Side-chain replacements in a nanobody against a glutamine amidotransferase-like protein

The target was the type 1 glutamine amidotransferase-like domain-containing protein of Actinobacillus equuli.

Target sequence: MQLFLCSYFAGIVDIFKDQMQPKMNGKKVLFIPTAAKVEKYDGYVDEAQIAFEKLGLQVQILDISEASEDDIKREMGKAAILYVSGGNTFYLLSELKKKNLLPFIRSCIDLGMVYVGESAGAIIASQDVSYISIMDDVVFGDKLGDFSALDIVEFNVLPHYGEFPFKEATQEILDIYGKVLNLIPINNAEAIVVNNGSYKILE

Starting nanobody, numbered sequentially along the chain: QVQLQESGGGLVQPGGSLRLSCAASGSDSSIVNGGWYRQAPGKQREPVAISLASSIGFYAEPVKGRFTISRDNAQNKVYLQMNSLKPEDTAVYYCWLLFPGDRPVSWGQGTQVTVSS

Every structure and binding effect described here was predicted by computation, and none was measured.

The first candidate carried S55G+V105I. Basically, the pair pushed predicted binding downward from the starting design, which served as the reference, meaning the best design so far. Binder Ser55 had made no lasting contact, and binder Val105 in CDR3 had only grazed target Ile176. The candidate could not be placed reliably on the target, and such sparse contacts did not explain the loss.

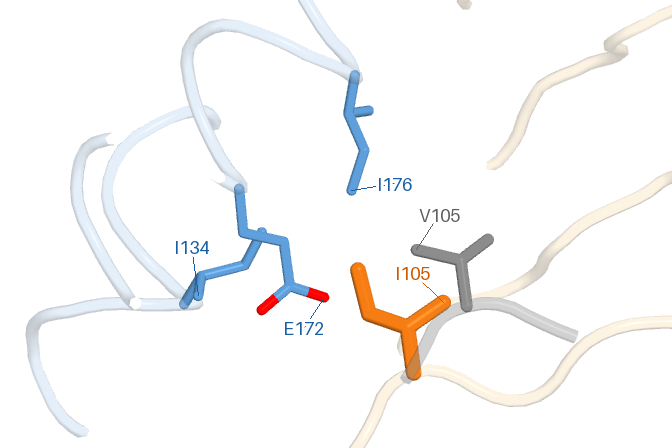
V105I near target Ile134, Glu172 and Ile176, with the old side chain gray, the new one orange and target residues blue. Dashes in these pictures mark polar contacts in a single prediction; the text follows the consensus of the predictions, so the two can differ.

With L52I+R103N, the modelled complex was much looser than with the reference. Binder Leu52 in CDR2 had rested against target Asp128, Tyr177 and Leu181, whereas binder Arg103 had merely brushed target Ile134 and Glu172. No dependable pose emerged. Isoleucine branches closer to the backbone than leucine and may have fitted poorly, although the two replacements were not separated.

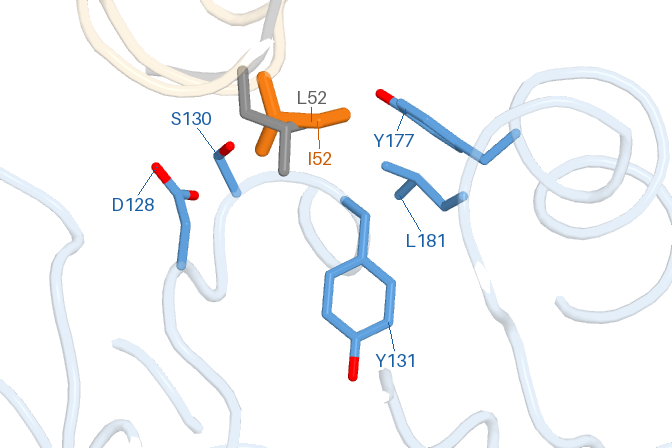
L52I, overlaid on the reference pose, near target Asp128, Tyr177 and Leu181.

V32S+F58L in the binder was expected to lower affinity sharply. Binder Val32 had packed against target Phe147, and binder Phe58 against target Val180 and Leu181. The new binding mode was uncertain, but both replacements reduced nonpolar surface, which could have weakened two separate hydrophobic contacts at once.

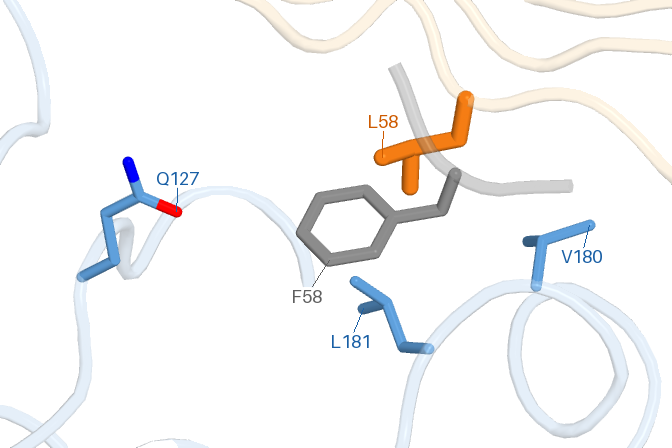
F58L beside target Gln127, Val180 and Leu181.

Our calculations indicated that A53M+F58Y strongly disfavored complex formation. Binder Ala53 had touched target Phe147 and hydrogen-bonded through its own backbone to target Ser130. Methionine lengthened this side chain, while tyrosine added a hydroxyl to the ring that had faced target Val180 and Leu181. A polar group may have been costly there, but without a trustworthy pose the cause remained open.

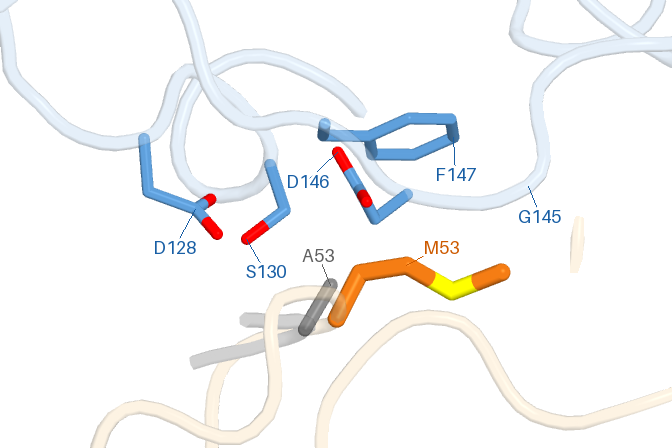
A53M near target Asp128, Ser130, Asp146 and Phe147.

N33Q+L98V drove predicted binding steeply downward. Binder Asn33 in CDR1 had hydrogen-bonded to both the backbone and side chain of target Ser130, and to target Tyr177. Binder Leu98 had lightly touched target Ser133 and Tyr177. The candidate found no convincing placement. Glutamine keeps the amide but carries it one carbon farther out, plausibly too far for bonds that depend on precise geometry.

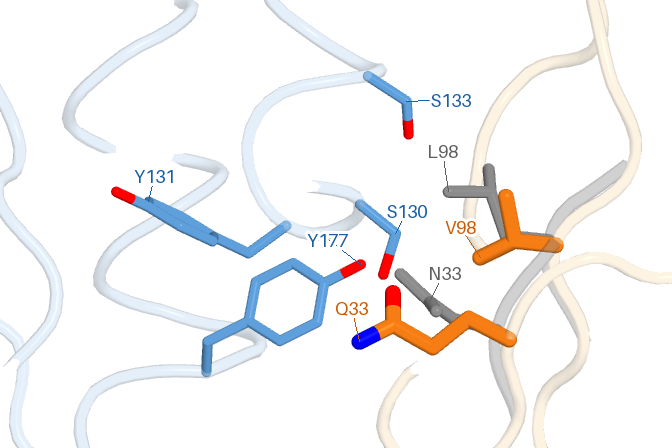
N33Q+L98V, overlaid on the reference pose, near target Ser130, Ser133 and Tyr177.

The complex bearing I50L+F58M was predicted to be looser than with the reference. Binder Ile50 had lain against target Tyr177 and Val180, and binder Phe58 against target Val180 and Leu181. Both replacements preserved nonpolar character, yet the pose became uncertain, suggesting that this patch depended on side-chain shape as well as hydrophobicity.

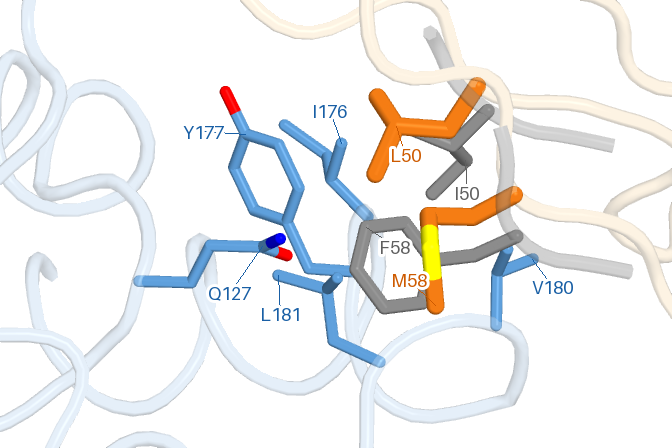
I50L+F58M beside target Tyr177, Val180 and Leu181.

P104E+V105I was expected to raise affinity greatly, and this candidate became the reference. Binder Ile105, one carbon larger than valine, now packed against target Ile176, while binder Glu104 only skimmed target Ile134 and Glu172, much as proline had skimmed the latter. Elsewhere, binder Tyr37 gained a hydrogen bond to the backbone of target Asp175, and binder Ile50 and Leu98 gained packing against target Leu181 and Ile134, respectively. Removing proline may have let CDR3 settle more closely. Since V105I had also appeared in a losing pair, its larger side chain was no guarantee of improvement.

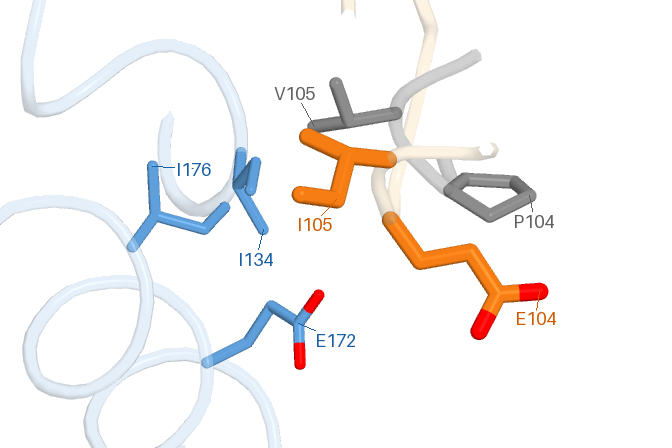
P104E+V105I near target Ile134, Glu172 and Ile176.

By our calculations, L98P+E104L strongly disfavored association relative to the new reference. Binder Leu98 had packed against target Ile134, while binder Glu104 had sat at the fringe of the interface. No reliable complex was obtained. Proline restricts the backbone and lacks an amide hydrogen, so it may have distorted CDR3 besides removing the leucine contact.

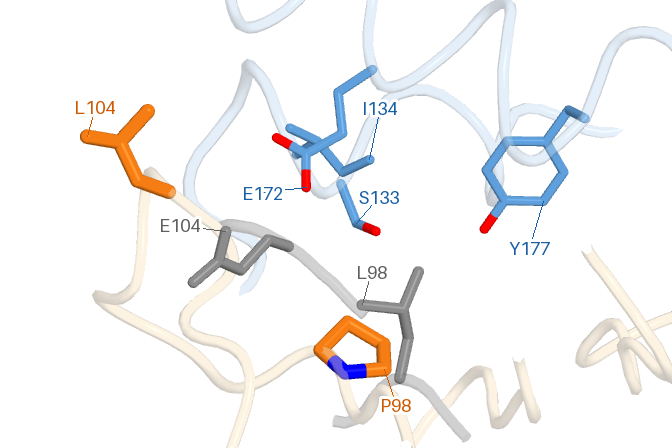
L98P+E104L near target Ser133, Ile134, Glu172 and Tyr177.

Basically, N33D+I105P moved computed binding downward. Binder Asp33 packed against target Ser130 and Tyr177 and kept hydrogen bonds to both, but lost the bond to the serine's backbone. Binder Pro105 still met target Ile176, and binder Val32 gained packing against target Ser130. Unlike asparagine, a charged aspartate side chain cannot donate a hydrogen bond, which offered one explanation, although the proline may also have contributed.

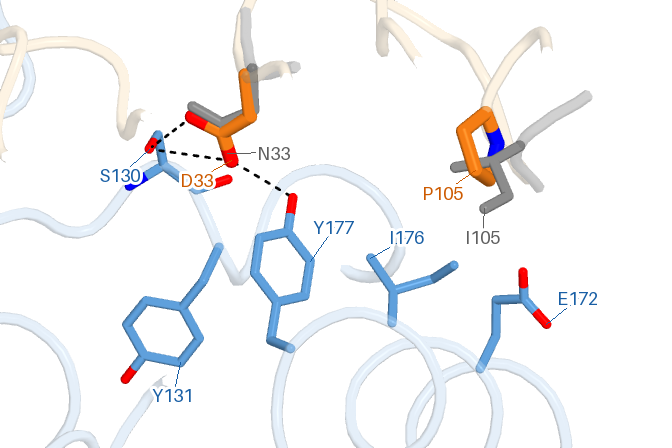
N33D+I105P near target Ser130, Ile176 and Tyr177.

With V32T+L52H, the predicted complex was far looser than with the reference. Binder Val32 had made only glancing contacts, including target Val138 and Phe147, whereas binder Leu52 had fitted against target Asp128, Tyr177 and Leu181. The candidate's placement was unresolved. Exchanging that leucine for a flat, polar ring seemed the likelier cause.

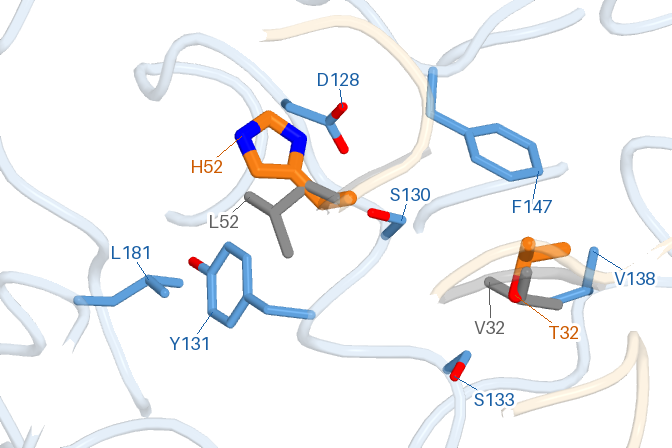
V32T+L52H, overlaid on the reference pose, near target Asp128, Ser130, Phe147 and Leu181.

N33I+A53H was expected to reduce affinity severely. Binder Asn33 and the backbone of binder Ala53 had both hydrogen-bonded to target Ser130. No credible pose showed what histidine did, but an isoleucine side chain cannot form hydrogen bonds, so losing the asparagine's links to target Ser130 and Tyr177 was a reasonable explanation.

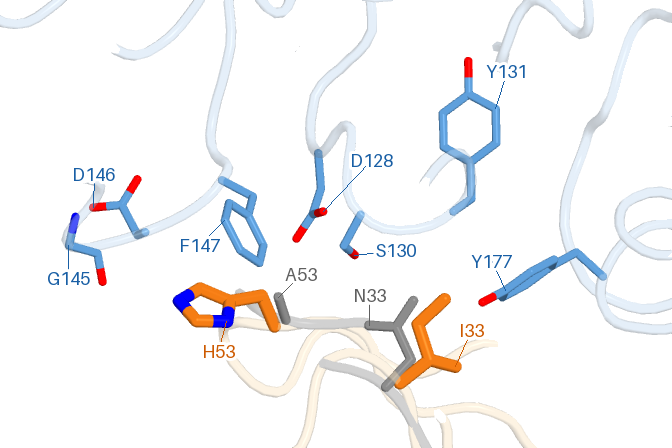
N33I+A53H, overlaid on the reference pose, near target Ser130, Phe147 and Tyr177.

The calculations indicated that I50Q+E104D weighed heavily against complex formation. Binder Ile50 had contacted target Tyr177, Val180 and Leu181, a largely nonpolar surface that would offer little to a glutamine amide. E104D kept the charge of a peripheral binder residue and looked the milder change, though the pose was too uncertain to confirm this.

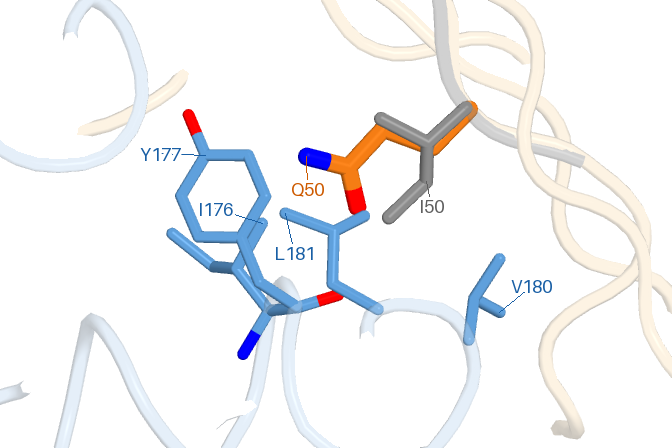
I50Q, overlaid on the reference pose, beside target Tyr177, Val180 and Leu181.

S54T+G57T sent predicted binding far downward. Binder Thr54 retained the serine's backbone and side-chain hydrogen bonds to target Asp128 and added packing against target Asp128, Asp146 and Phe147. Binder position 57 made no stable contact before or after. Binder Ile56 gained contact with target Asp128, but binder Ile50 lost target Leu181. The contacts did not readily explain so large a loss; threonine may have strained a CDR2 backbone better suited to glycine.

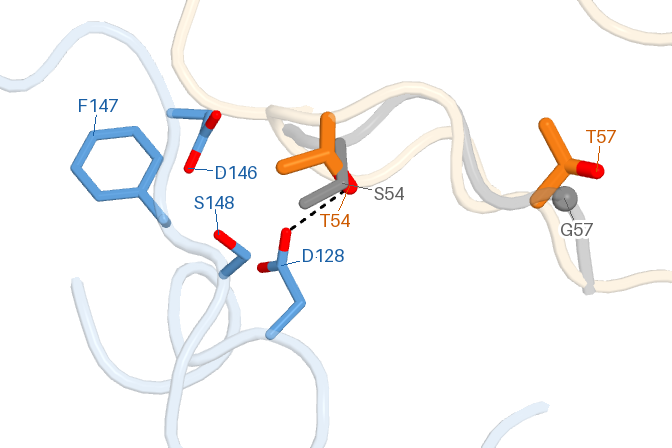
S54T+G57T near target Asp128, Asp146 and Phe147.

The complex bearing W96V+R103Q was predicted to be much looser than with the reference. Binder Trp96 in CDR3 had packed against target Ile176 and Tyr177, and binder Arg103 had hydrogen-bonded to the backbone of target Ile134. The new pose was unreliable. Valine probably could not cover the same surface as an indole ring, and glutamine may have lacked the arginine's reach.

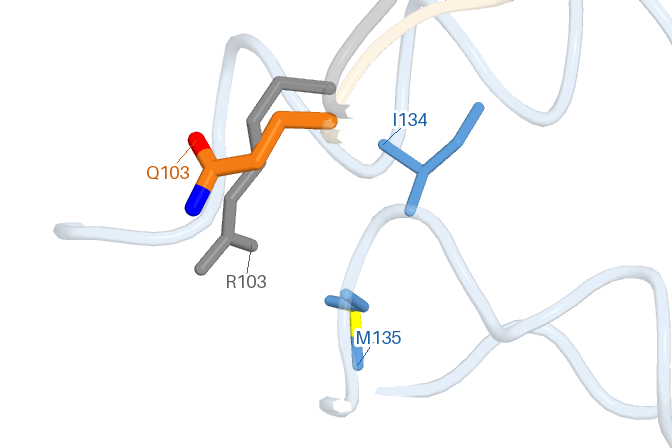
R103Q near target Ile134 and Met135.

A53H+S55G in the binder was expected to raise affinity for the target, and both replacements were carried forward into the new reference. Binder His53 kept the alanine's contacts with target Ser130 and Phe147, while adding packing against target Asp146 and a hydrogen bond from its own backbone to target Asp128. Binder Gly55, like serine, had no persistent partner, and binder Tyr37 lost its bond to target Asp175. The histidine ring probably covered more surface, perhaps helped by glycine's flexibility. Each replacement had previously appeared in a losing pair, a reminder that a pair's result need not apply to each member.

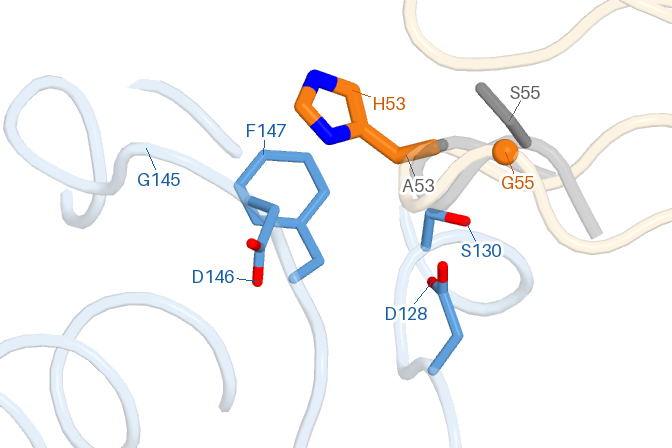
A53H+S55G near target Asp128, Ser130, Asp146 and Phe147.

Our calculations indicated that V32N+L98V strongly disfavored complex formation. Binder Val32 had only brushed target Ser130, Ser133 and Phe147, while binder Leu98 had packed against target Ile134. No secure placement was found. The shorter valine may have fallen short of that isoleucine, although the polar replacement could also have mattered.

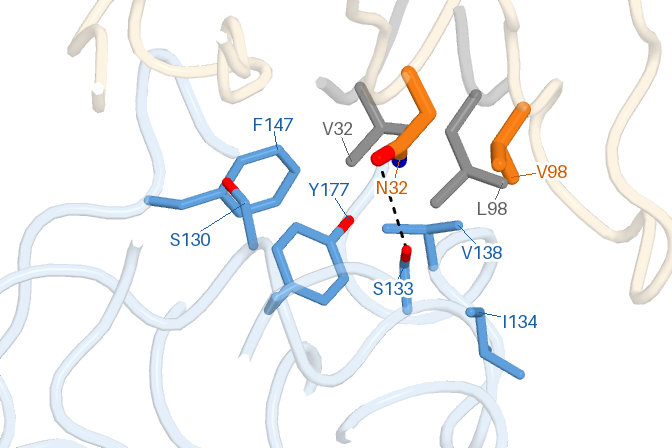
V32N+L98V near target Ser130, Ser133, Ile134 and Phe147.

I50V+D102V pushed modelled binding sharply downward. Binder Val50 kept target Tyr177 and Val180 but no longer reached target Leu181, and binder Pro47 lost its packing against target Val180. Binder Val102 gave up the aspartate's faint contact with target Ile134. Binder Tyr37 regained its bond to target Asp175, which apparently did not compensate for the thinner hydrophobic packing.

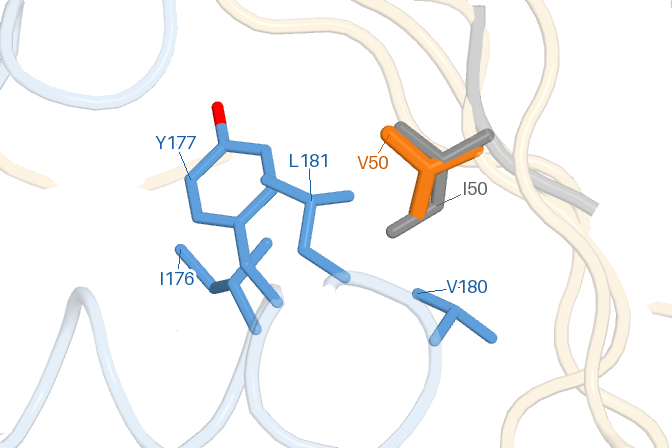
I50V beside target Tyr177, Val180 and Leu181.

The best design overall carried A53H+S55G+P104E+V105I. It had a confidently modelled interface and was predicted to bind far better than the starting nanobody.

Final sequence: QVQLQESGGGLVQPGGSLRLSCAASGSDSSIVNGGWYRQAPGKQREPVAISLHSGIGFYAEPVKGRFTISRDNAQNKVYLQMNSLKPEDTAVYYCWLLFPGDREISWGQGTQVTVSS

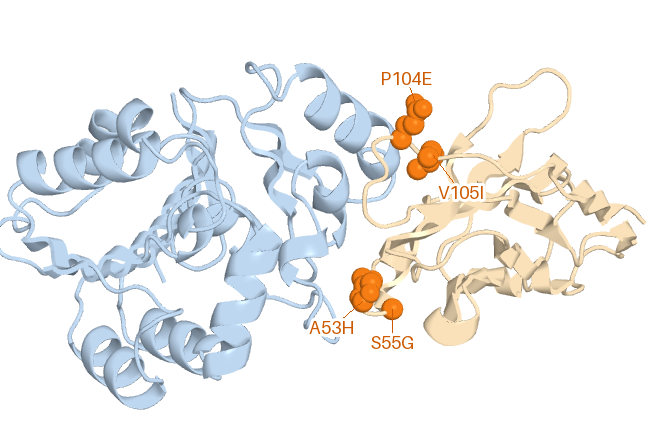
The final complex, with the target pale blue, the binder pale orange and side chains that differ from the start as orange spheres.

The predictions favored closely fitted nonpolar side chains over target Ile176, Tyr177, Val180 and Leu181, supplied by binder Pro47, Ile50, Leu52, Phe58, Trp96 and Ile105. Beside this patch, they favored hydrogen bonds from the short amide of binder Asn33 to target Ser130 and Tyr177, and from the small hydroxyl side chain of binder Ser54 to target Asp128. Binder His53 laid a ring against target Asp146 and Phe147, while binder Leu98 and Arg103 held target Ile134.

The predicted gains came in pairs, binder His53 with Gly55 and Glu104 with Ile105, and were best kept together. The predictions disfavored candidates that shortened, reshaped or added polarity to binder positions 50, 52, 58 or 96, altered Asn33, made position 32 polar, put threonine at both 54 and 57, or introduced proline at 98 or 105. Because replacements always came two at a time, these preferences remained inferences, but even conservative exchanges at the packed positions repeatedly accompanied weaker predicted binding.